Interviewer: The target is a thioredoxin-like fold domain-containing protein from Bacillota: MTVQLVEMKNPCQSCIIVSDLMISLFEKIKPEYPDVDFIITIIEKPEEIRKIQGLEVEIFPAVLINDEQITCGNILHRRQLKSYIDIRR

The starting binder is a 93-residue minibinder: NLRARRERAAEDVYKAALKLLMDLAGGGSMSLVREVEEYIADELEDVYSSRTVRRYRREFRKIIREFRSGKLSFNEAAEKFRRLRDETIADNN

A model of the two together, with the target as the first chain:
Amino acid sequence: MTVQLVEMKNPCQSCIIVSDLMISLFEKIKPEYPDVDFIITIIEKPEEIRKIQGLEVEIFPAVLINDEQITCGNILHRRQLKSYIDIRR
Amino acid sequence: NLRARRERAAEDVYKAALKLLMDLAGGGSMSLVREVEEYIADELEDVYSSRTVRRYRREFRKIIREFRSGKLSFNEAAEKFRRLRDETIADNN
Repeated sequence: MTVQLVEMKNPCQSCIIVSDLMISLFEKIKPEYPDVDFIITIIEKPEEIRKIQGLEVEIFPAVLINDEQITCGNILHRRQLKSYIDIRR
Repeated sequence: NLRARRERAAEDVYKAALKLLMDLAGGGSMSLVREVEEYIADELEDVYSSRTVRRYRREFRKIIREFRSGKLSFNEAAEKFRRLRDETIADNN
């Protein structure tokens, strides 16, 4: 199982905030999910977007679980993320 | 340690409030406000008392209401969130 944050290399100020908060959230819950791979993917070139399996809406930062897109540019709170993970385990 | 965790939580929720202000300035909906309030509650409940979290949520809603009504500019609302952050850190509950 993977939980992936996908972001652009040079994000806008608002996107930087979302990225920072989601990275912090991943770090906080990671000890509760030792069997889950938490991955940060940085897209350097627009053509790389097509290589992201499960990305449906190209609004970043995006959170994906097992190639299913969960968010597009918005913040998740802890209970939401844990629930999405727990349903899919 | 608890002090460091409290400061990190207060900083993270302050950033979330700033993100919300940016979204609302761009025409965002009330559903965004609820989502950010839930993020704030989740992050603060780990390290602050229920009384402190309830106070923060009340002040958060007041600032957002004043911003949406036009009583506060973006910069004024951001400053109030900054003060709320600092007051929360100074509160040893």

How does it sit?

Designer: The structures and every effect on binding come from computation, not experiment. Binder helix 1 lies along a target helix, with Met22 against target Gln13, Ser14 and Ile17, and Asp12 pairing with target Lys28. On binder helix 2, Tyr39 packs against target Leu21, Ile75 and His77. Binder Glu38, Asp42, Glu43 and, in the following loop, Asp46 face the target's positively charged Lys28, Arg78 and Arg79.

Interviewer: Would you expect Glu38Lys, Glu43Ser and Asp46Lys to loosen the binder's hold?

Designer: Yes, the predicted hold loosens greatly, and no reliable pose emerges. All three acids formed salt bridges with that positive patch, so the new lysines probably bring repulsion where there was attraction.

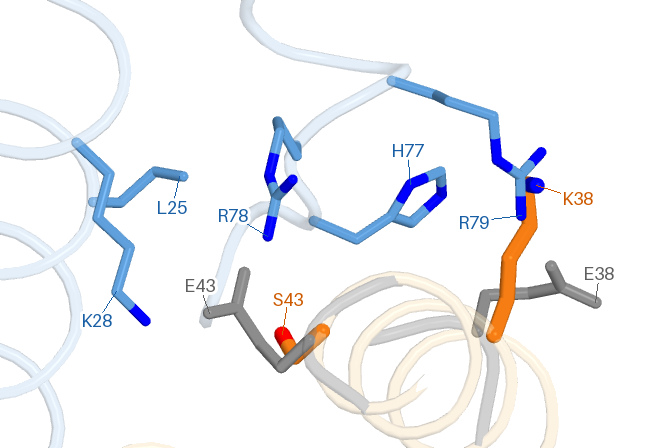
Glu43Ser and Glu38Lys, overlaid on the earlier pose near target Lys28, His77, Arg78 and Arg79, with old side chains gray, new ones orange and target residues blue. Here and below, any dashes link polar atoms that lie close in one sampled model; the text goes by what most predictions agree on, which may be fewer bonds.

Interviewer: After Glu38Lys, Glu43Asp and Asp46Asn, does it bind more or less avidly?

Designer: Less avidly, the prediction says. Asp43 still pairs with target Lys28, but all three positions lose their bridges to the target arginines. The binder shifts, trading some packing on target Leu21 for new helix 1 contacts.

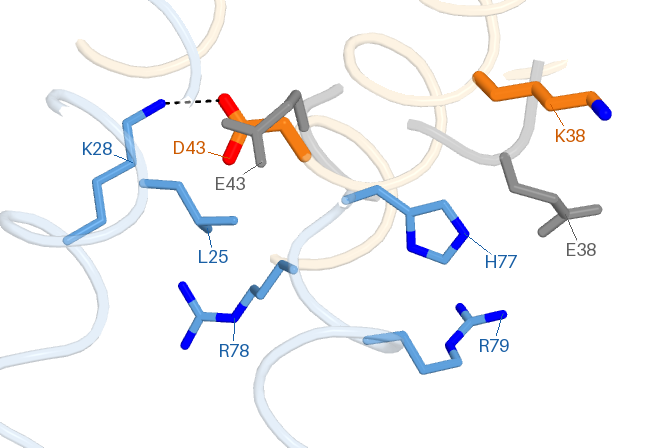
Glu43Asp and Glu38Lys near target Lys28, His77, Arg78 and Arg79.

Interviewer: Tell me plainly whether Met22Tyr with Asp42Glu helps or harms.

Designer: Neither, really, as modelled. Tyrosine covers the same target residues as methionine, and Glu42 keeps the hydrogen bond to target His77 and the bridge to Arg79, though a few neighbouring contacts lapse.

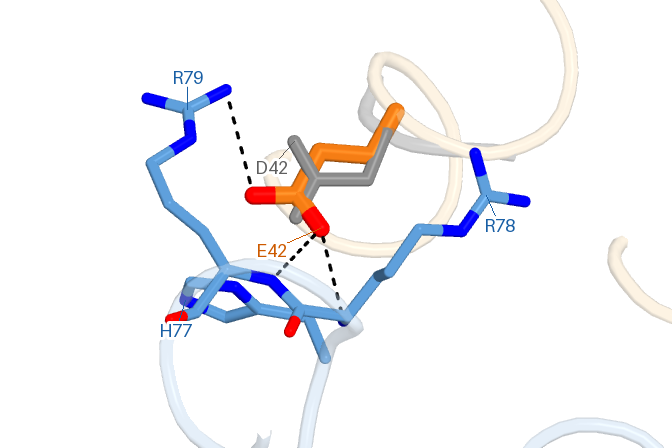
Asp42Glu beside target His77, Arg78 and Arg79.

Interviewer: What are Glu38Asp and Asp42Ser likely to do to binding?

Designer: They are predicted to diminish it severely. Both positions lose their bridges to target Arg79, and the pose moves. Little Ser42 only rests against target His77, giving up aspartate's hydrogen bonds.

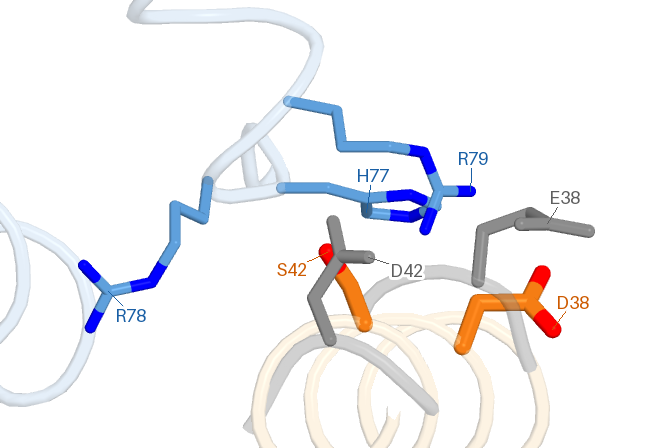
Asp42Ser and Glu38Asp near target His77, Arg78 and Arg79.

Interviewer: True or false: compared with the starting design, Lys19Leu with Glu35Asn changes binding very little.

Designer: False; predicted binding improves, making this the current lead. Lys19 lay against target Ser14, Val18 and Ile75; leucine packs against Ser14, Ile17 and Val18, plausibly suiting that greasy surface better than a charge. Glu35 only grazed target His77, whereas Asn35 hydrogen-bonds to target Asn74 and the Ile75 backbone. Either mutation could be responsible.

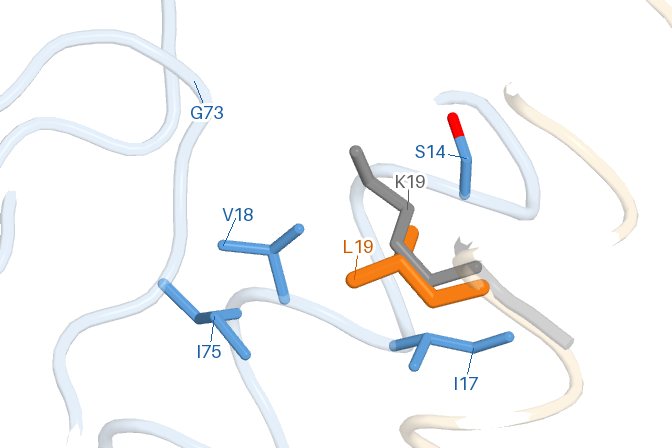
Lys19Leu among target Ser14, Ile17, Val18 and Ile75.

Interviewer: Would you expect Met22Arg, Glu37Asp and Ser50Lys to weaken the current lead's hold?

Designer: Yes, drastically, with no dependable pose predicted. Only Met22 had steady target contacts, so I suspect the charged arginine fits its packing site poorly.

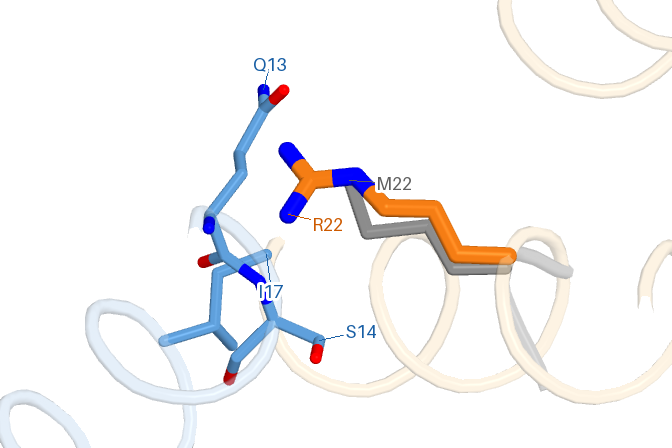
Met22Arg overlaid on the earlier pose, near target Gln13, Ser14 and Ile17.

Interviewer: With Arg3Gln, Glu37Asp and Asp42Val, is binding more or less avid?

Designer: More avid, by the prediction, and this becomes the current lead. Positions 3 and 37 make no steady target contact. Val42 gives up aspartate's bridge to target Arg79 but still packs against His77, Arg78 and Arg79. Binder Glu38 trades its bridge for a hydrogen bond to target His77, Tyr39 reaches target Leu76, and Glu43 bonds to the target's Arg78 backbone, while Asn35 loses its hydrogen bonds. Compact valine may let the helix settle more snugly, though it isn't tested alone.

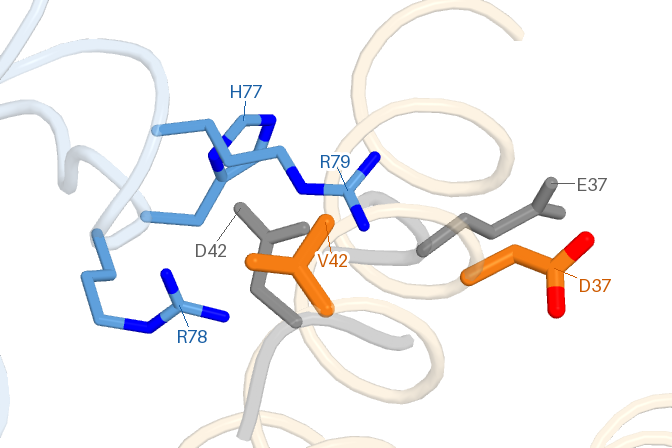
Asp42Val and Glu37Asp with target His77, Arg78 and Arg79.

Interviewer: Do Arg6Lys, Met22Arg and Glu43Asp help or harm?

Designer: They harm predicted binding badly. Position 6 stays out of contact, Arg22 loses methionine's packing and just brushes target Gln13, and the shorter Asp43 keeps target Lys28 but misses the Arg78 backbone. The binder also slips out of its previous position.

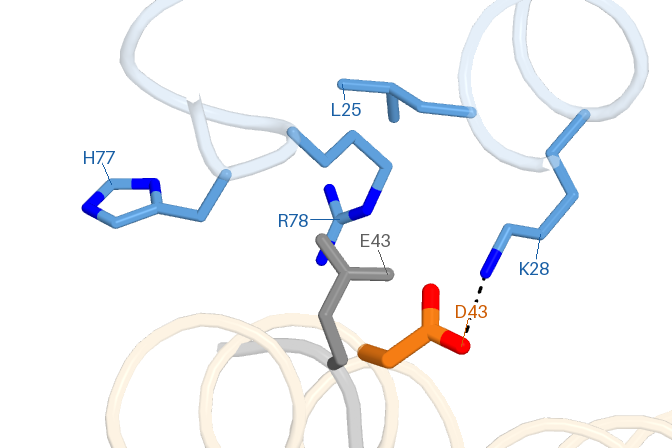
Glu43Asp near target Leu25, Lys28, His77 and Arg78.

Interviewer: What's the likely effect of Val42Gln, Glu45Ala and Asp46Asn?

Designer: Predicted binding is much weaker, with no trustworthy pose. In the current lead, Glu45 bridges target Arg78 and Arg79, and Asp46 bridges Arg78. Removing both charges while replacing valine probably strips that patch of its partners.

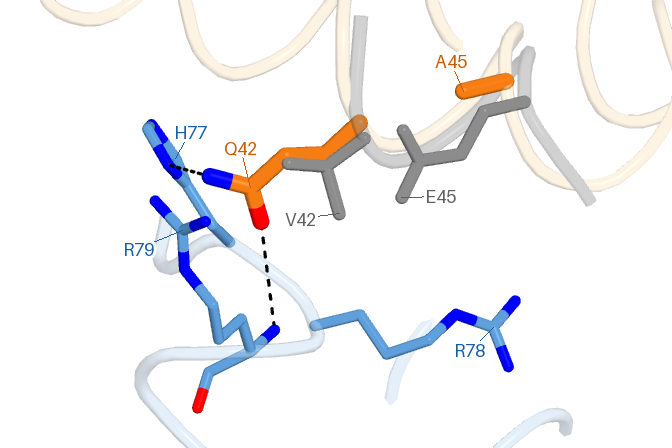
Val42Gln and Glu45Ala near target His77, Arg78 and Arg79.

Interviewer: True or false: Leu18Ser with Glu38Ala makes little difference.

Designer: False; computed binding deteriorates sharply, and the placement is uncertain. Alanine cannot make Glu38's hydrogen bond to target His77. Leu18 only skimmed target Ile17, but it might support the binder's own fold.

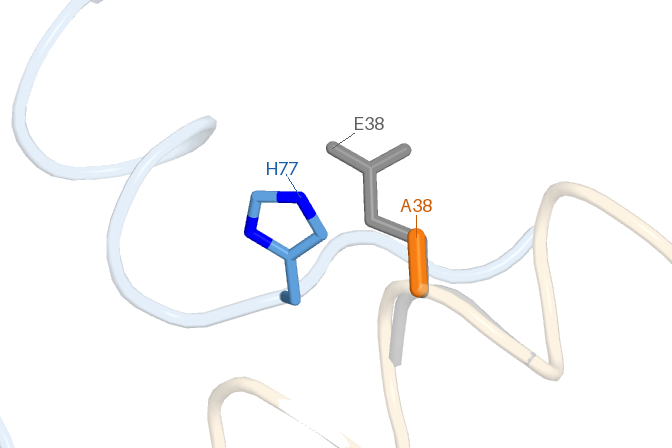
Glu38Ala overlaid on the earlier pose beside target His77.

Interviewer: Would you expect Lys15Arg and Val42Asn to loosen the hold?

Designer: Yes, the modelled hold is far looser. Arg15 keeps lysine's bridge to target Asp20 but leaves Leu21. Asn42 hydrogen-bonds to target His77 yet loses Arg78, while binder Glu38 loses His77 and Glu45 its bridge to Arg78. One new hydrogen bond apparently cannot repay those losses.

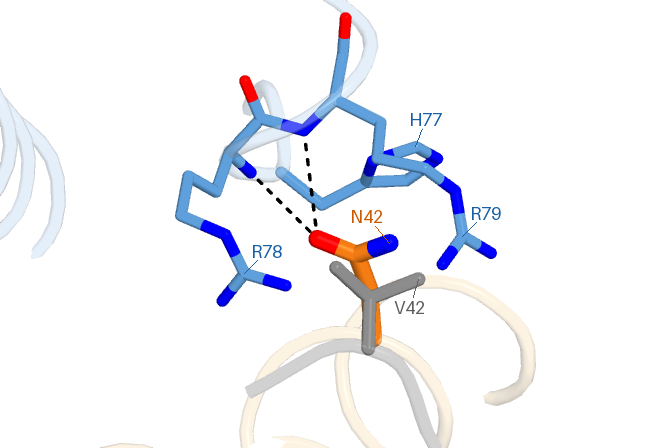
Val42Asn beside target His77, Arg78 and Arg79.

Interviewer: After Lys15Asn, Leu18Tyr and Glu43Gln, is predicted binding stronger or weaker?

Designer: Much weaker, as modelled, and no convincing pose appears. The neutral amides cannot make Lys15's bridge to target Asp20 or Glu43's to target Lys28. Bulky Tyr18 may also crowd its surroundings.

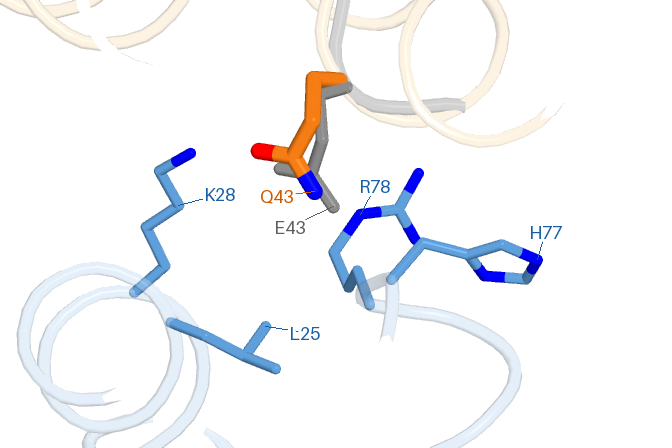
Glu43Gln overlaid on the earlier pose near target Lys28 and Arg78.

Interviewer: Plainly, does Glu7Tyr with Glu38Asp help or harm?

Designer: Neither; predicted binding is about level, so the current lead stays. Position 7 has no steady target contact, and Asp38 scarcely reaches target His77. Glutamate's hydrogen bond therefore looks dispensable, and Glu38Ala earlier may have mattered through lost charge, if at all.

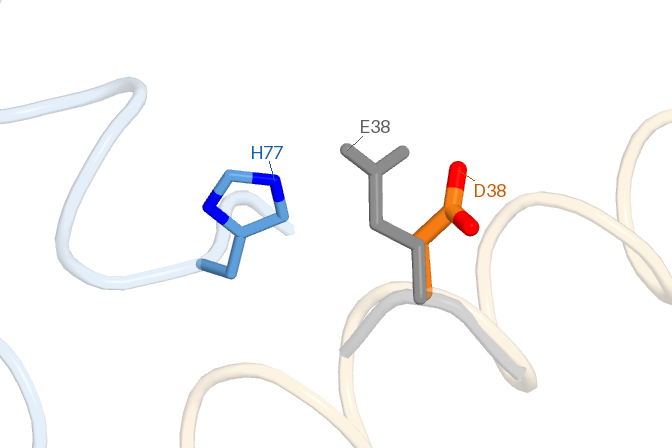
Glu38Asp beside target His77.

Interviewer: What are Met22Ser and Tyr39Leu likely to do?

Designer: They are expected to reduce binding a great deal. Ser22 loses methionine's contacts with target Gln13 and Ser14. Leu39 keeps target Ile75 and His77 but misses Leu76, and binder Glu45 loses its bridge to target Arg78. Both smaller side chains probably leave gaps.

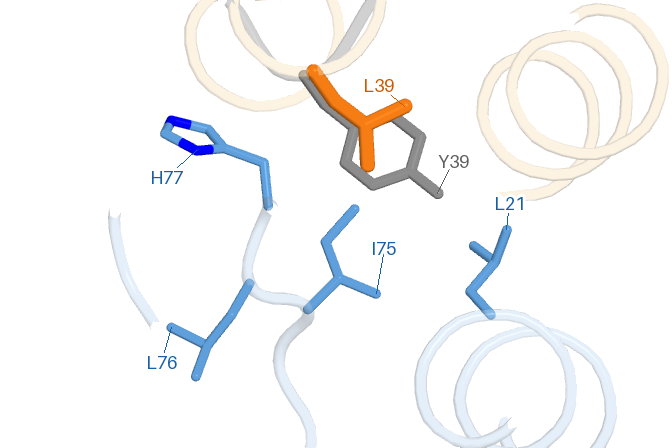
Tyr39Leu among target Leu21, Ile75, Leu76 and His77.

Interviewer: True or false: Lys15Arg, Ala16Phe and Glu38Ser leave binding nearly unchanged.

Designer: False; predicted binding falls steeply, without a credible pose. Ala16 sat just touching target Leu21 and Ile75, so phenylalanine may not fit. The candidate also removes the acid by target His77 and alters the partner of target Asp20, so blame is unclear.

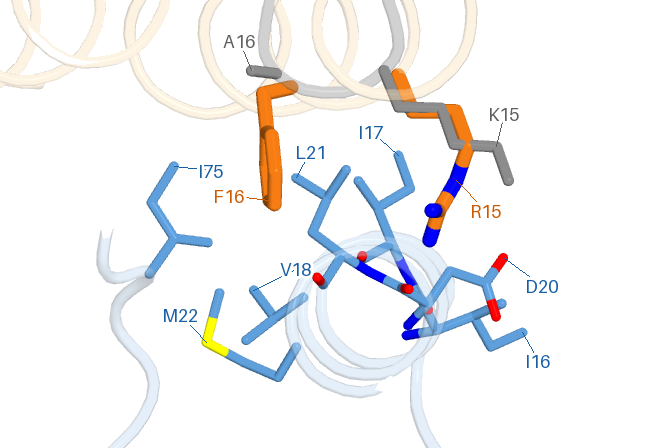
Ala16Phe and Lys15Arg overlaid on the earlier pose near target Asp20, Leu21 and Ile75.

Interviewer: Would you expect Arg8Leu, Ser29Gly and Asn75Asp to loosen the hold?

Designer: No, the predicted hold is essentially unchanged. Leu8 rests on target Lys28 as arginine did, suggesting this contact needs no charge. Binder positions 29 and 75 make no steady target contact.

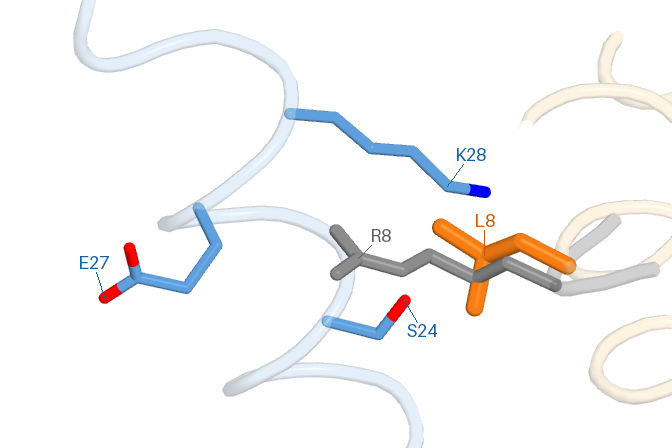
Arg8Leu near target Ser24, Glu27 and Lys28.

Interviewer: After Met22Ala, Glu43Asp and Glu45Gln, does it bind more or less avidly?

Designer: Far less avidly, by computation, and the pose is unresolved. The candidate trims Met22's packing surface, shortens the acid that reached the target's Arg78 backbone, and removes the charge that bridged both target arginines. Any of these could contribute.

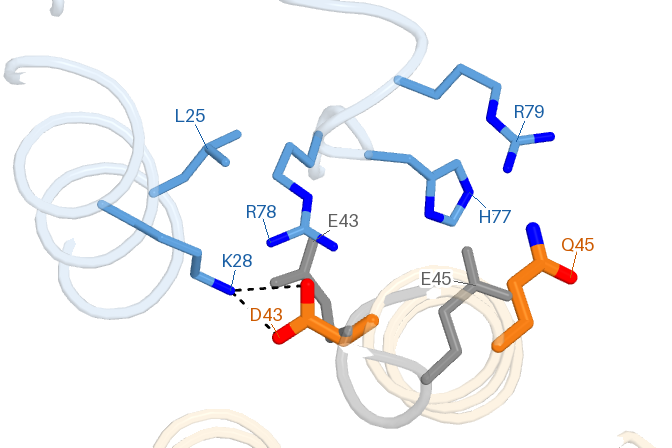
Glu43Asp and Glu45Gln near target Lys28, Arg78 and Arg79.

Interviewer: Which design comes out best overall?

Designer: The one carrying Lys19Leu, Glu35Asn, Arg3Gln, Glu37Asp and Asp42Val. Its predicted binding is far better than the start's, and its interface is modelled with confidence.

Its sequence is: NLQARRERAAEDVYKAALLLLMDLAGGGSMSLVRNVDEYIAVELEDVYSSRTVRRYRREFRKIIREFRSGKLSFNEAAEKFRRLRDETIADNN

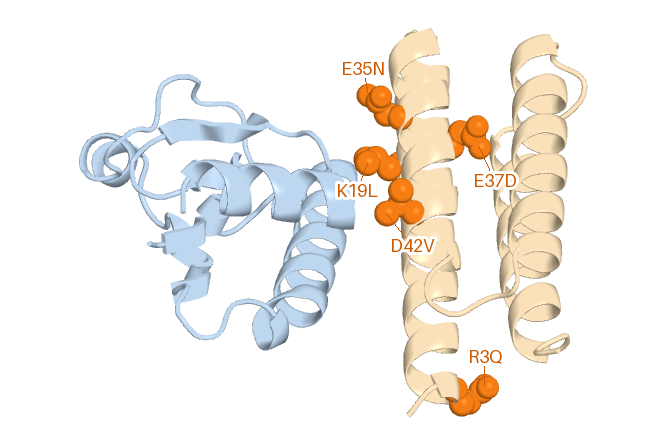
The whole final complex, target pale blue and binder pale orange, with side chains that differ from the start as orange spheres.

Interviewer: What does this target want from a binder?

Designer: The predictions favor nonpolar packing flanked by matching charges, though mutations come in groups, so single positions are inferences. On binder helix 1, they favor leucine at 19 against target Ser14 and Val18, and a large uncharged residue, methionine or tyrosine, at 22. Binder Asp12 and Lys15 pair with target Lys28 and Asp20 while packing on Leu21.

On binder helix 2, they favor Tyr39 across target Ile75, Leu76 and His77, and valine at 42, where the earlier designs accept either acid. Around these belong acids: either kind at 38, plus Glu43, Glu45 and Asp46 facing target Lys28, Arg78 and Arg79.

They disfavor candidates that neutralize or reverse those charges, shorten Glu43, put arginine or a small residue at 22, or place serine, asparagine or glutamine at 42. Replacing Lys15, Ala16, Leu18 or Tyr39 also looks risky.